The target is subunit 7 of the anaphase-promoting complex from flowering plants, possibly a single domain of it: MLKRSLRVDDRHITGYIMKGNLHLSLNRPDLAVTDFRGAQELRADLRSYQGLVRAYLALSKCKDALFTAREAMKVMHQSAKALKLVGDVHAISSSGREKARKFYESAIRLEPGFLGAALALADLHVAEGRNKEAVLLLERYLRQWADDSLHIKLAQVFAATSLLSDALSHYQSALRINPHNEAAKKGLERLEKQMKGVDPDAPEDEDENEADDVDGDQDDAELL

The starting design is a 63-residue minibinder: SSEETDRNMSEFLYLARQKKLTEEELEREEDSGKKDYPIIKELEEIIEYLRKRANALVDILVN

The two are predicted to dock like this:
């Protein structure tokens, strides 16, 4: 009886999370908020807090996003993902980057293998013009974890700093790990155009090269 | 204060770890064949104390 009740609640929570994620993919963050709140009424679940933060940020409701991330930390004191979630909200503005860095570093200290926090920290370094620090961090992680996302991020940093041979090597490494990684395919295609002196945003592949680059959306891996 | 934030974060992580360890101790006491209710109550009070302190630090750290 108790096991059966918990299974029913789990299915309902997962259903709300799936609907919320679908509404986000359809650019309906207003509806996604309702879905994720539905999950929270059943039980505290990190996925609902992550979804709400994404939805509130899409609605430009930064105060609501910060409140949601704070509540995640209060409900889940031992969650590196809750720490990262607070970091994500603060990272939106340049004035919040120092606080975001402290939360990401604390998430990594709590869970050293948390690639999502490491990738977010690398993004902060890049945003602050500290490409060397981003490279060192990503290379340190690659020595311990073979992951396509790390290679893609590193390739993007190298491409942005005109180290095109290094960028090529890392995109290729990402595809060796995961041949179906669309972000790596798009990144490699853009890089190859750049190396030939062609405009990487040329119309032929315009939809494939637009704002779908992975570096802004890597947090989605933790939602699964 | 950047140093104050670092100190508060370190204390939060310490309190969170102590809370988890105490919760595991409570679970072991509750799962024993002989439930010692005075010990269970003491563990529950410690957990609540740690929860309140950790949450006060969350309020400081997040804002």
């Amino acid at each position: 009886m108790l096991k059966r009740s918990l299974r029913v609640d789990d299915r309902h929570i997962t259903g709300y999370i799936m609907k919320g994620n679908l509404h986000l993919s359809l650019n309906r963050p207003d509806l996604a908020v309702t879905d994720f709140r539905g999950a929270q009424e059943l039980r505290a679940d990190l996925r609902s807090y992550q979804g709400l933060v994404r939805a509130y940020l899409a609605l430009s409701k930064c105060k609501d996003a910060l409140f949601t991330a704070r509540e995640a930390m209060k409900v889940m004191h031992q969650s590196a993902k809750a720490l990262k979630l607070v970091g994500d909200v603060h990272a939106i503005s340049s004035s919040g980057r120092e606080k975001a860095r402290k939360f990401y570093e604390s998430a990594i200290r709590l869970e050293p293998g948390f690639l999502g926090a490491a990738l977010a920290l690398a993004d902060l370094h890049v945003a602050e013009g500290r490409n060397k620090e981003a490279v060192l961090l990503l290379e340190r992680y690659l020595r311990q974890w073979a992951d396509d996302s790390l290679h893609i991020k590193l390739a993007q940093v190298f491409a942005a700093t005109s180290l095109l041979s290094d960028a090529l090597s890392h995109y290729q490494s990402a595809l060796r790990i995961n041949p179906h990684n669309e972000a790596a395919k798009k990144g490699l295609e853009r890089l190859e155009k750049q190396m030939k002196g062609v405009d990487p945003d040329a119309p032929e592949d315009e939809d494939e090269n637009e704002a779908d680059d992975v570096d802004g959306d890597q947090d989605d891996a933790e939602l699964l | 204060s950047s140093e104050e934030t670092d100190r508060n974060m370190s204390e939060f992580l310490y309190l969170a770890r102590q809370k988890k360890l105490t919760e595991e101790e409570l679970e072991r006491e509750e799962d024993s064949g002989k439930k010692d209710y005075p010990i269970i109550k003491e563990l529950e009070e410690i957990i609540e104390y740690l929860r309140k302190r950790a949450n006060a630090l969350v309020d400081i750290l997040v804002n």

All structures and outcomes here are computed, and none has been tested by experiment.

The binder lays two helices against a mostly helical surface. Helix 1 runs from target K102, which pairs with binder D6, past target F103, S106 and R109 to the target loop bearing H77 and Q78. Helix 2 returns from H77 along target M73 and K74, where binder D59 forms a salt bridge, and ends with binder V62 against target L66, R70 and V86. Every replacement is made in the binder, and each candidate is compared with the parent, the best design so far.

What does V58I do in helix 2?

Prediction: It is expected to stabilize the complex. Valine packs against target M73 and K74, and isoleucine keeps both while also reaching R70. Its extra carbon probably fills space beside the greasy stems of these long side chains. V58I is carried forward.

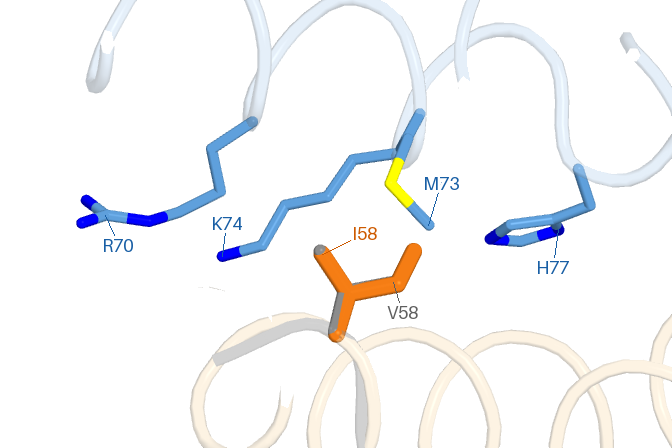
V58I beside target R70, M73, K74 and H77, with the old side chain gray, the new one orange and target residues blue. These views use one predicted model apiece and draw its polar contacts as dashes; the text counts only contacts that most of the models share.

How does M9F fare in helix 1?

Prediction: The complex is destabilized. Methionine lies against target F103 and S106, and phenylalanine adds K102. The contacts do not explain the loss, and the parent keeps M9.

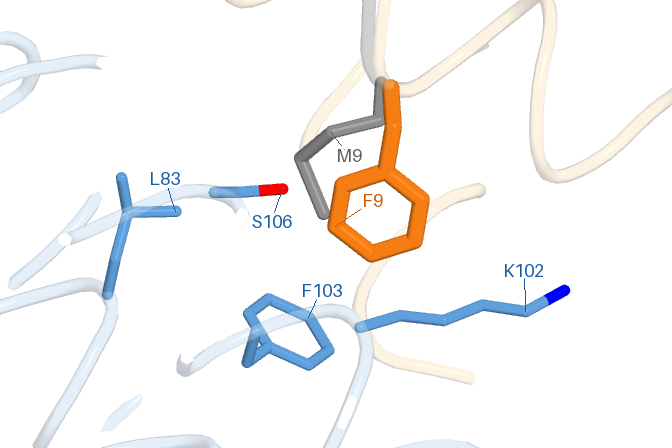
M9F with target L83, K102, F103 and S106.

What follows from A54L in helix 2?

Prediction: This replacement stabilizes the complex. Both residues touch target H77, but leucine offers the histidine ring more nonpolar surface, a likely source of the gain. A54L joins V58I in the parent.

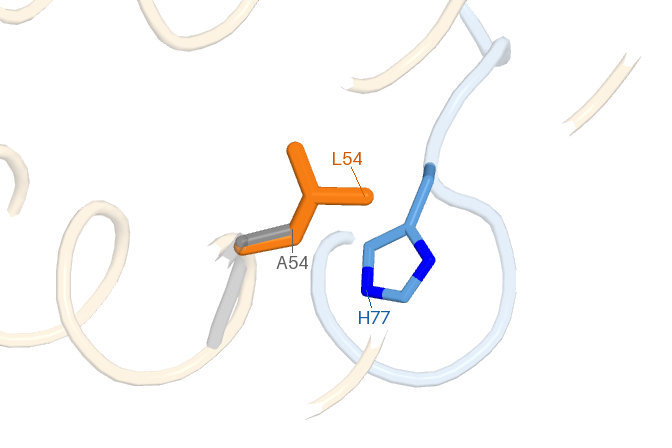
A54L next to target H77.

What is the effect of L13Y in helix 1?

Prediction: It strongly destabilizes the complex. Leucine rests on target R109, while tyrosine extends to L110 as well. The rigid ring or its hydroxyl may fit poorly despite the longer reach. L13 stays.

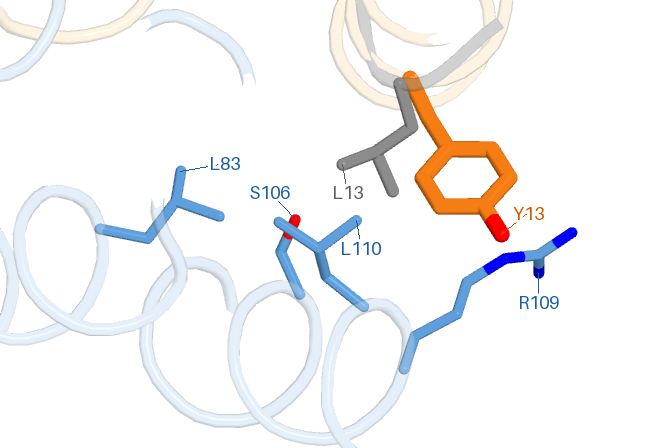
L13Y among target L83, S106, R109 and L110.

What happens with M9F/S10D/N63D, spanning helix 1 and the C-terminus?

Prediction: Together they stabilize the complex. At binder position 10, a hydrogen bond to target R109 becomes a salt bridge. D63 keeps the backbone hydrogen bond to target K99 and gains a salt bridge with R70. F9 again touches target K102, F103 and S106. Elsewhere, binder F12 picks up target L83, and binder S2 loses its hydrogen bond to K102.

Since M9F alone was unfavorable, the acids plausibly supply the gain on this positively charged surface, although neither is tested alone. All three replacements enter the parent.

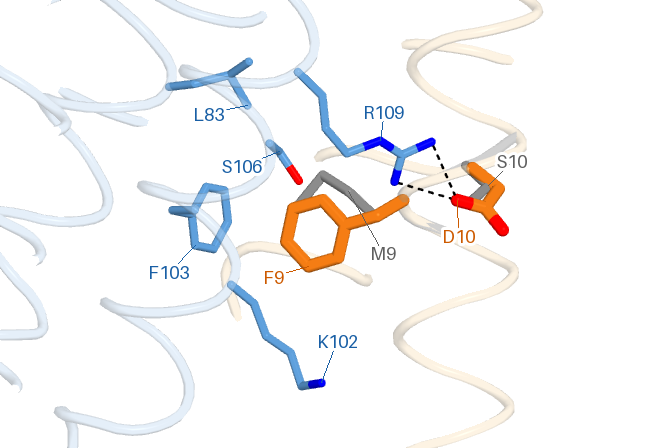
M9F/S10D with target L83, K102, F103, S106 and R109.

How does F9R/I58L/D63G compare?

Prediction: The complex is greatly destabilized, and no reliable binding arrangement emerges. In the parent, F9 covers target F103, I58 meets M73 and K74, and D63 pairs with R70. Placing arginine near target K102 and removing an acid could both hurt, but the effects cannot be separated. The parent stands.

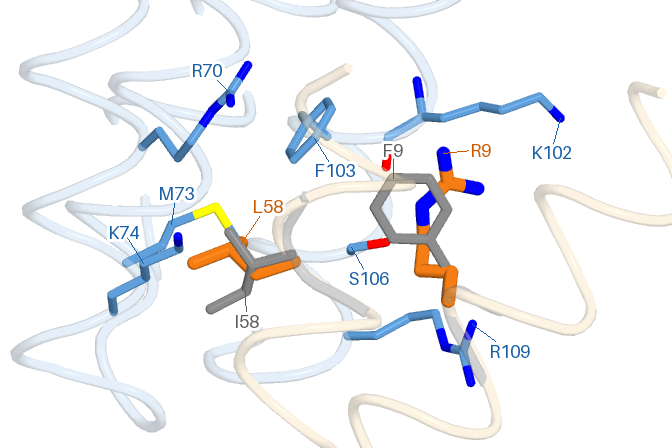
F9R/I58L laid onto the parent's pose, near target M73, K74, K102 and F103.

And S2Y/K19Y/V62Y, which places tyrosines in both helices?

Prediction: Severe destabilization results, with the binder's position left uncertain. In the parent, S2 only grazes target K102, K19 hydrogen-bonds to H77, and V62 nestles among L66, R70, V86 and F103. Crowding at that last site is a reasonable suspicion, though unproven. None is kept.

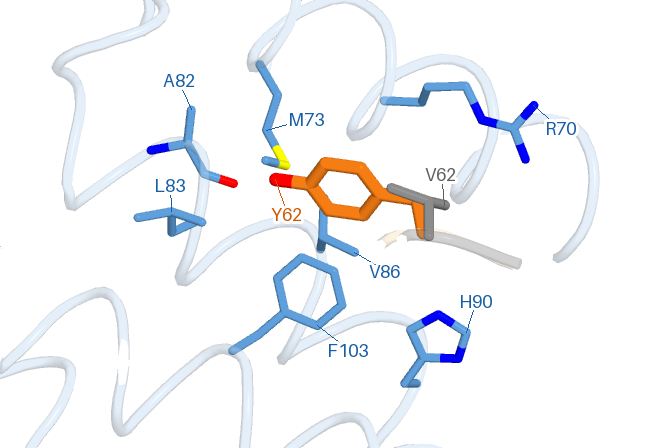
V62Y superimposed on the parent's pose, among target R70, V86, H90 and F103.

What comes of K20E/D59Y/L61I?

Prediction: This candidate destabilizes the complex by a wide margin. E20 adds a hydrogen bond to target Q78, and I61 turns a glancing contact into packing on F103 and a backbone hydrogen bond to K99. However, Y59 has no lasting partner, whereas D59 paired with target R70 and K74. Binder A16 also loses its backbone bond to Q78. The missing salt bridges may outweigh the additions, and the parent is retained.

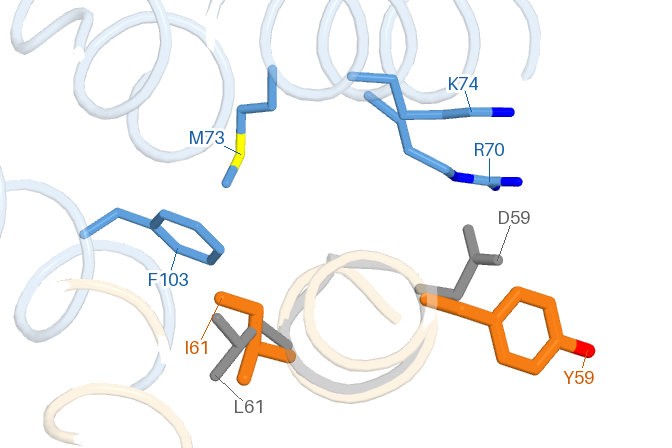
L61I/D59Y with target R70, M73, K74 and F103.

Does S2G, at the start of helix 1, matter?

Prediction: Stability is essentially unchanged. Serine merely brushes target K102 and glycine makes no persistent contact, so little seems to be at stake. The parent keeps S2.

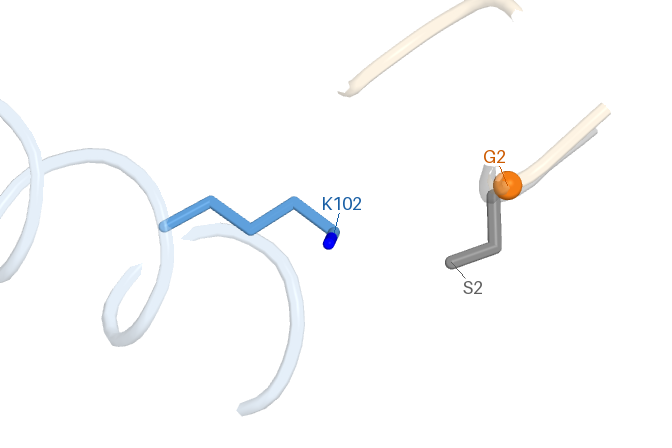
S2G near target K102.

What does F9Y do in helix 1?

Prediction: It destabilizes the complex. Tyrosine still meets target K102 and F103 but loses S106. The added hydroxyl may shift the ring or be awkward to bury, and F9 remains.

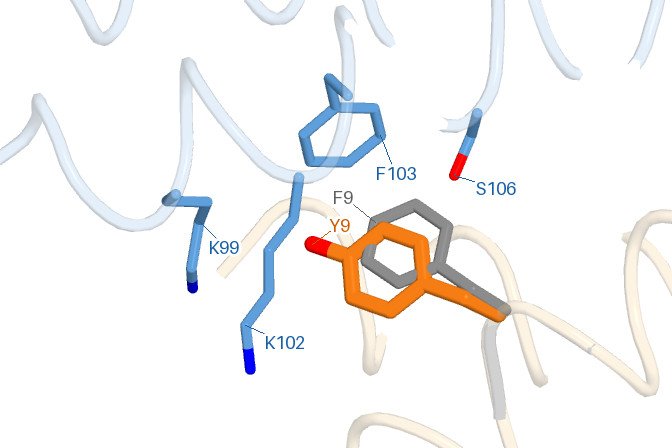
F9Y with target K99, K102, F103 and S106.

How does L54S fare in helix 2?

Prediction: A large destabilization follows. Serine fails to maintain leucine's contact with target H77, and neighboring binder N55 loses its hydrogen bond to that histidine. Binder L13 gains target L110, evidently without compensating. Alongside A54L, this suggests that nonpolar cover for H77 matters. L54 stays.

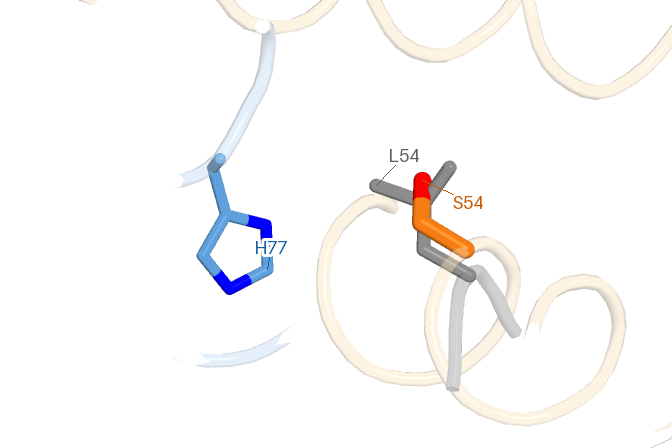
L54S next to target H77.

What about D6R/K20N/R51Y, spread over both helices?

Prediction: These replacements sharply destabilize the complex, leaving no dependable pose. The parent's D6 pairs with target K102, while K20 rests on Q78 and R51 on H77. Reversing the charge opposite K102 could cause repulsion, but the other changes may contribute. The parent is unchanged.

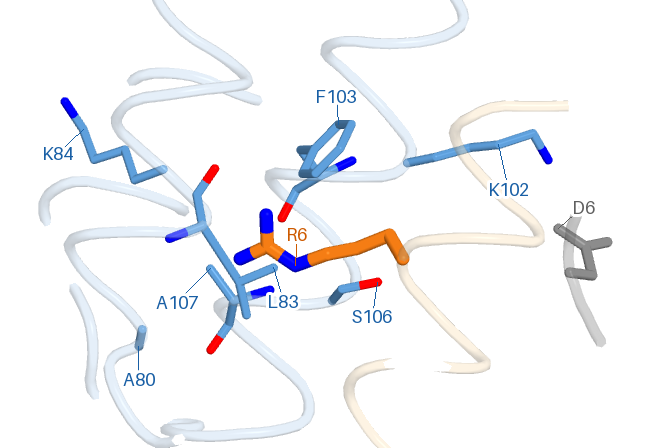
D6R modelled on the parent's pose, with target K102, F103 and S106.

What is the effect of D59S in helix 2?

Prediction: On its own, it strongly destabilizes the complex. Aspartate bridges target R70 and K74, whereas the short, neutral serine scarcely reaches K74. This points to the negative charge as important and fits the earlier candidate containing D59Y. D59 is kept.

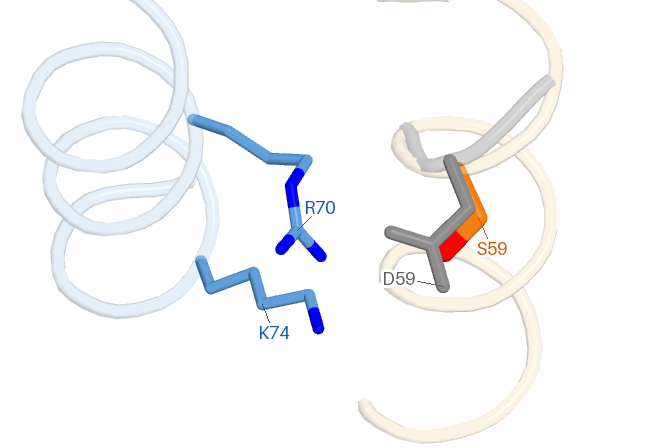
D59S facing target R70 and K74.

How does L13F/K19R/D59T compare?

Prediction: The complex becomes far less stable. F13 adds target L83 and L110 to leucine's contacts with S106 and R109, while binder F12 loses L83 and binder K20 loses Q78. R19 engages target H77 as lysine did. T59 offers a hydrogen bond to target K74 in place of the salt bridges. The result echoes both L13Y and D59S, so either position could be responsible. The parent stands.

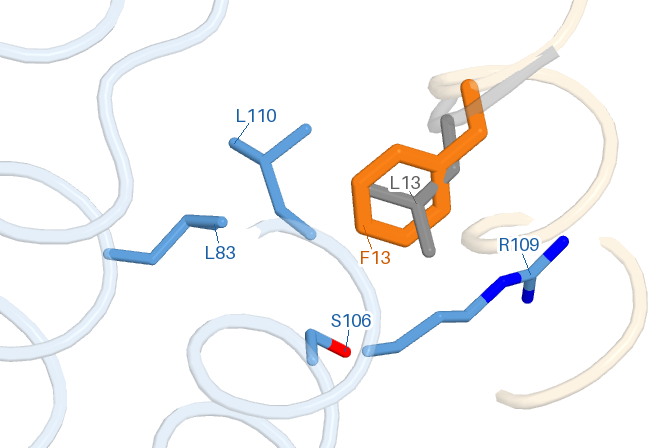
L13F among target L83, S106, R109 and L110.

What happens with F12Y/R17K/L54R?

Prediction: The combination destabilizes the complex. Y12 preserves packing on target M73 and L83, and K17 gives up only a faint touch on Q78. R54 leaves target H77 for K74, packing against it and hydrogen-bonding to its backbone. Binder K19 also loses H77, and binder A16 its backbone bond to Q78. A looser hold on this loop may explain the decline, and none of the replacements is adopted.

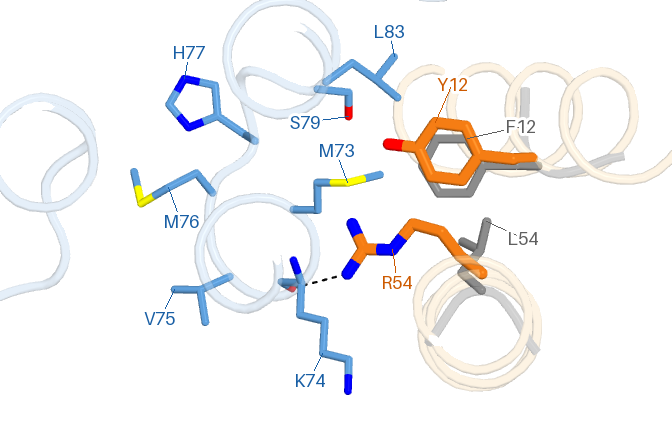
F12Y/L54R with target M73, K74, H77 and L83.

What comes of L13Q/L54W/N55E?

Prediction: Here the complex is heavily destabilized. Q13 trades packing on target S106 and R109 for hydrogen bonds. W54 touches target K74 as well as H77, but E55 loses asparagine's hydrogen bond to H77 and hardly meets K74. Binder A16's backbone bond to Q78 and binder K19's packing on H77 also disappear. Disruption at the loop may again contribute, though no single cause is isolated. The parent is retained.

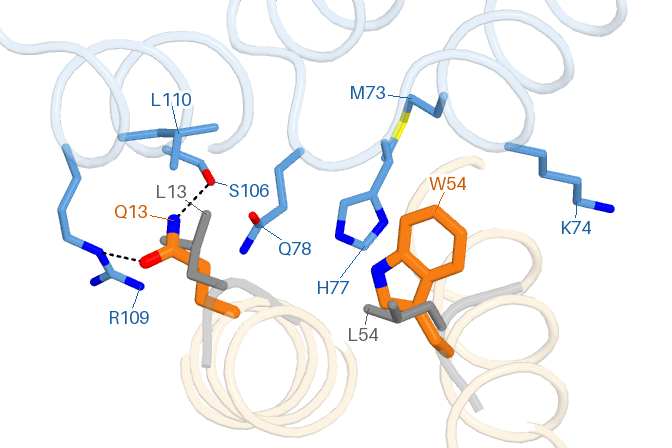
L13Q/L54W with target K74, H77, Q78, S106 and R109.

The best design overall carries M9F/S10D/A54L/V58I/N63D. It is predicted to form a much more stable complex than the starting design, with a confidently modelled interface: SSEETDRNFDEFLYLARQKKLTEEELEREEDSGKKDYPIIKELEEIIEYLRKRLNALIDILVD

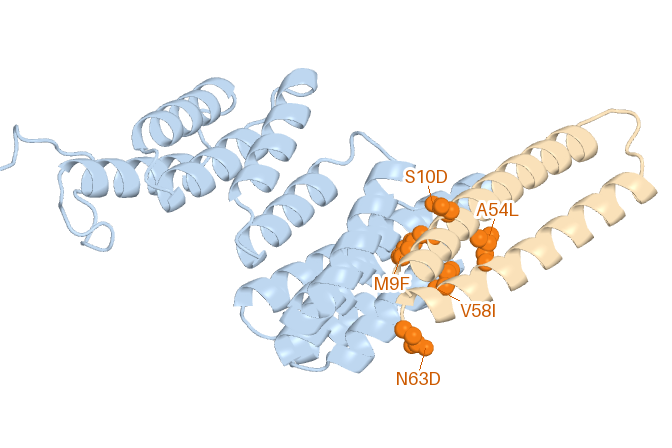
The final complex, with the target pale blue, the binder pale orange and side chains that differ from the start as orange spheres.

For this target, the predictions favor acidic residues around a closely fitted nonpolar center. Binder D59, facing target R70 and K74, has the clearest support among the acids. D6 opposite K102, D10 opposite R109 and D63 opposite R70 are supported only by combined replacements. In the center, the predictions favor binder I58 against target M73 and K74, L54 against H77, and L13 against S106 and R109. Binder F12 and V62 complete the packing, while A16, K19 and N55 hold the target's H77 and Q78 loop. Position 9 appears to suit a nonpolar side chain, though phenylalanine is never shown to beat methionine.

The predictions argue against removing the charge at binder position 59, putting serine at 54, or placing tyrosine at 9 or 13. Larger side chains that touch more of the target do not reliably improve predicted stability.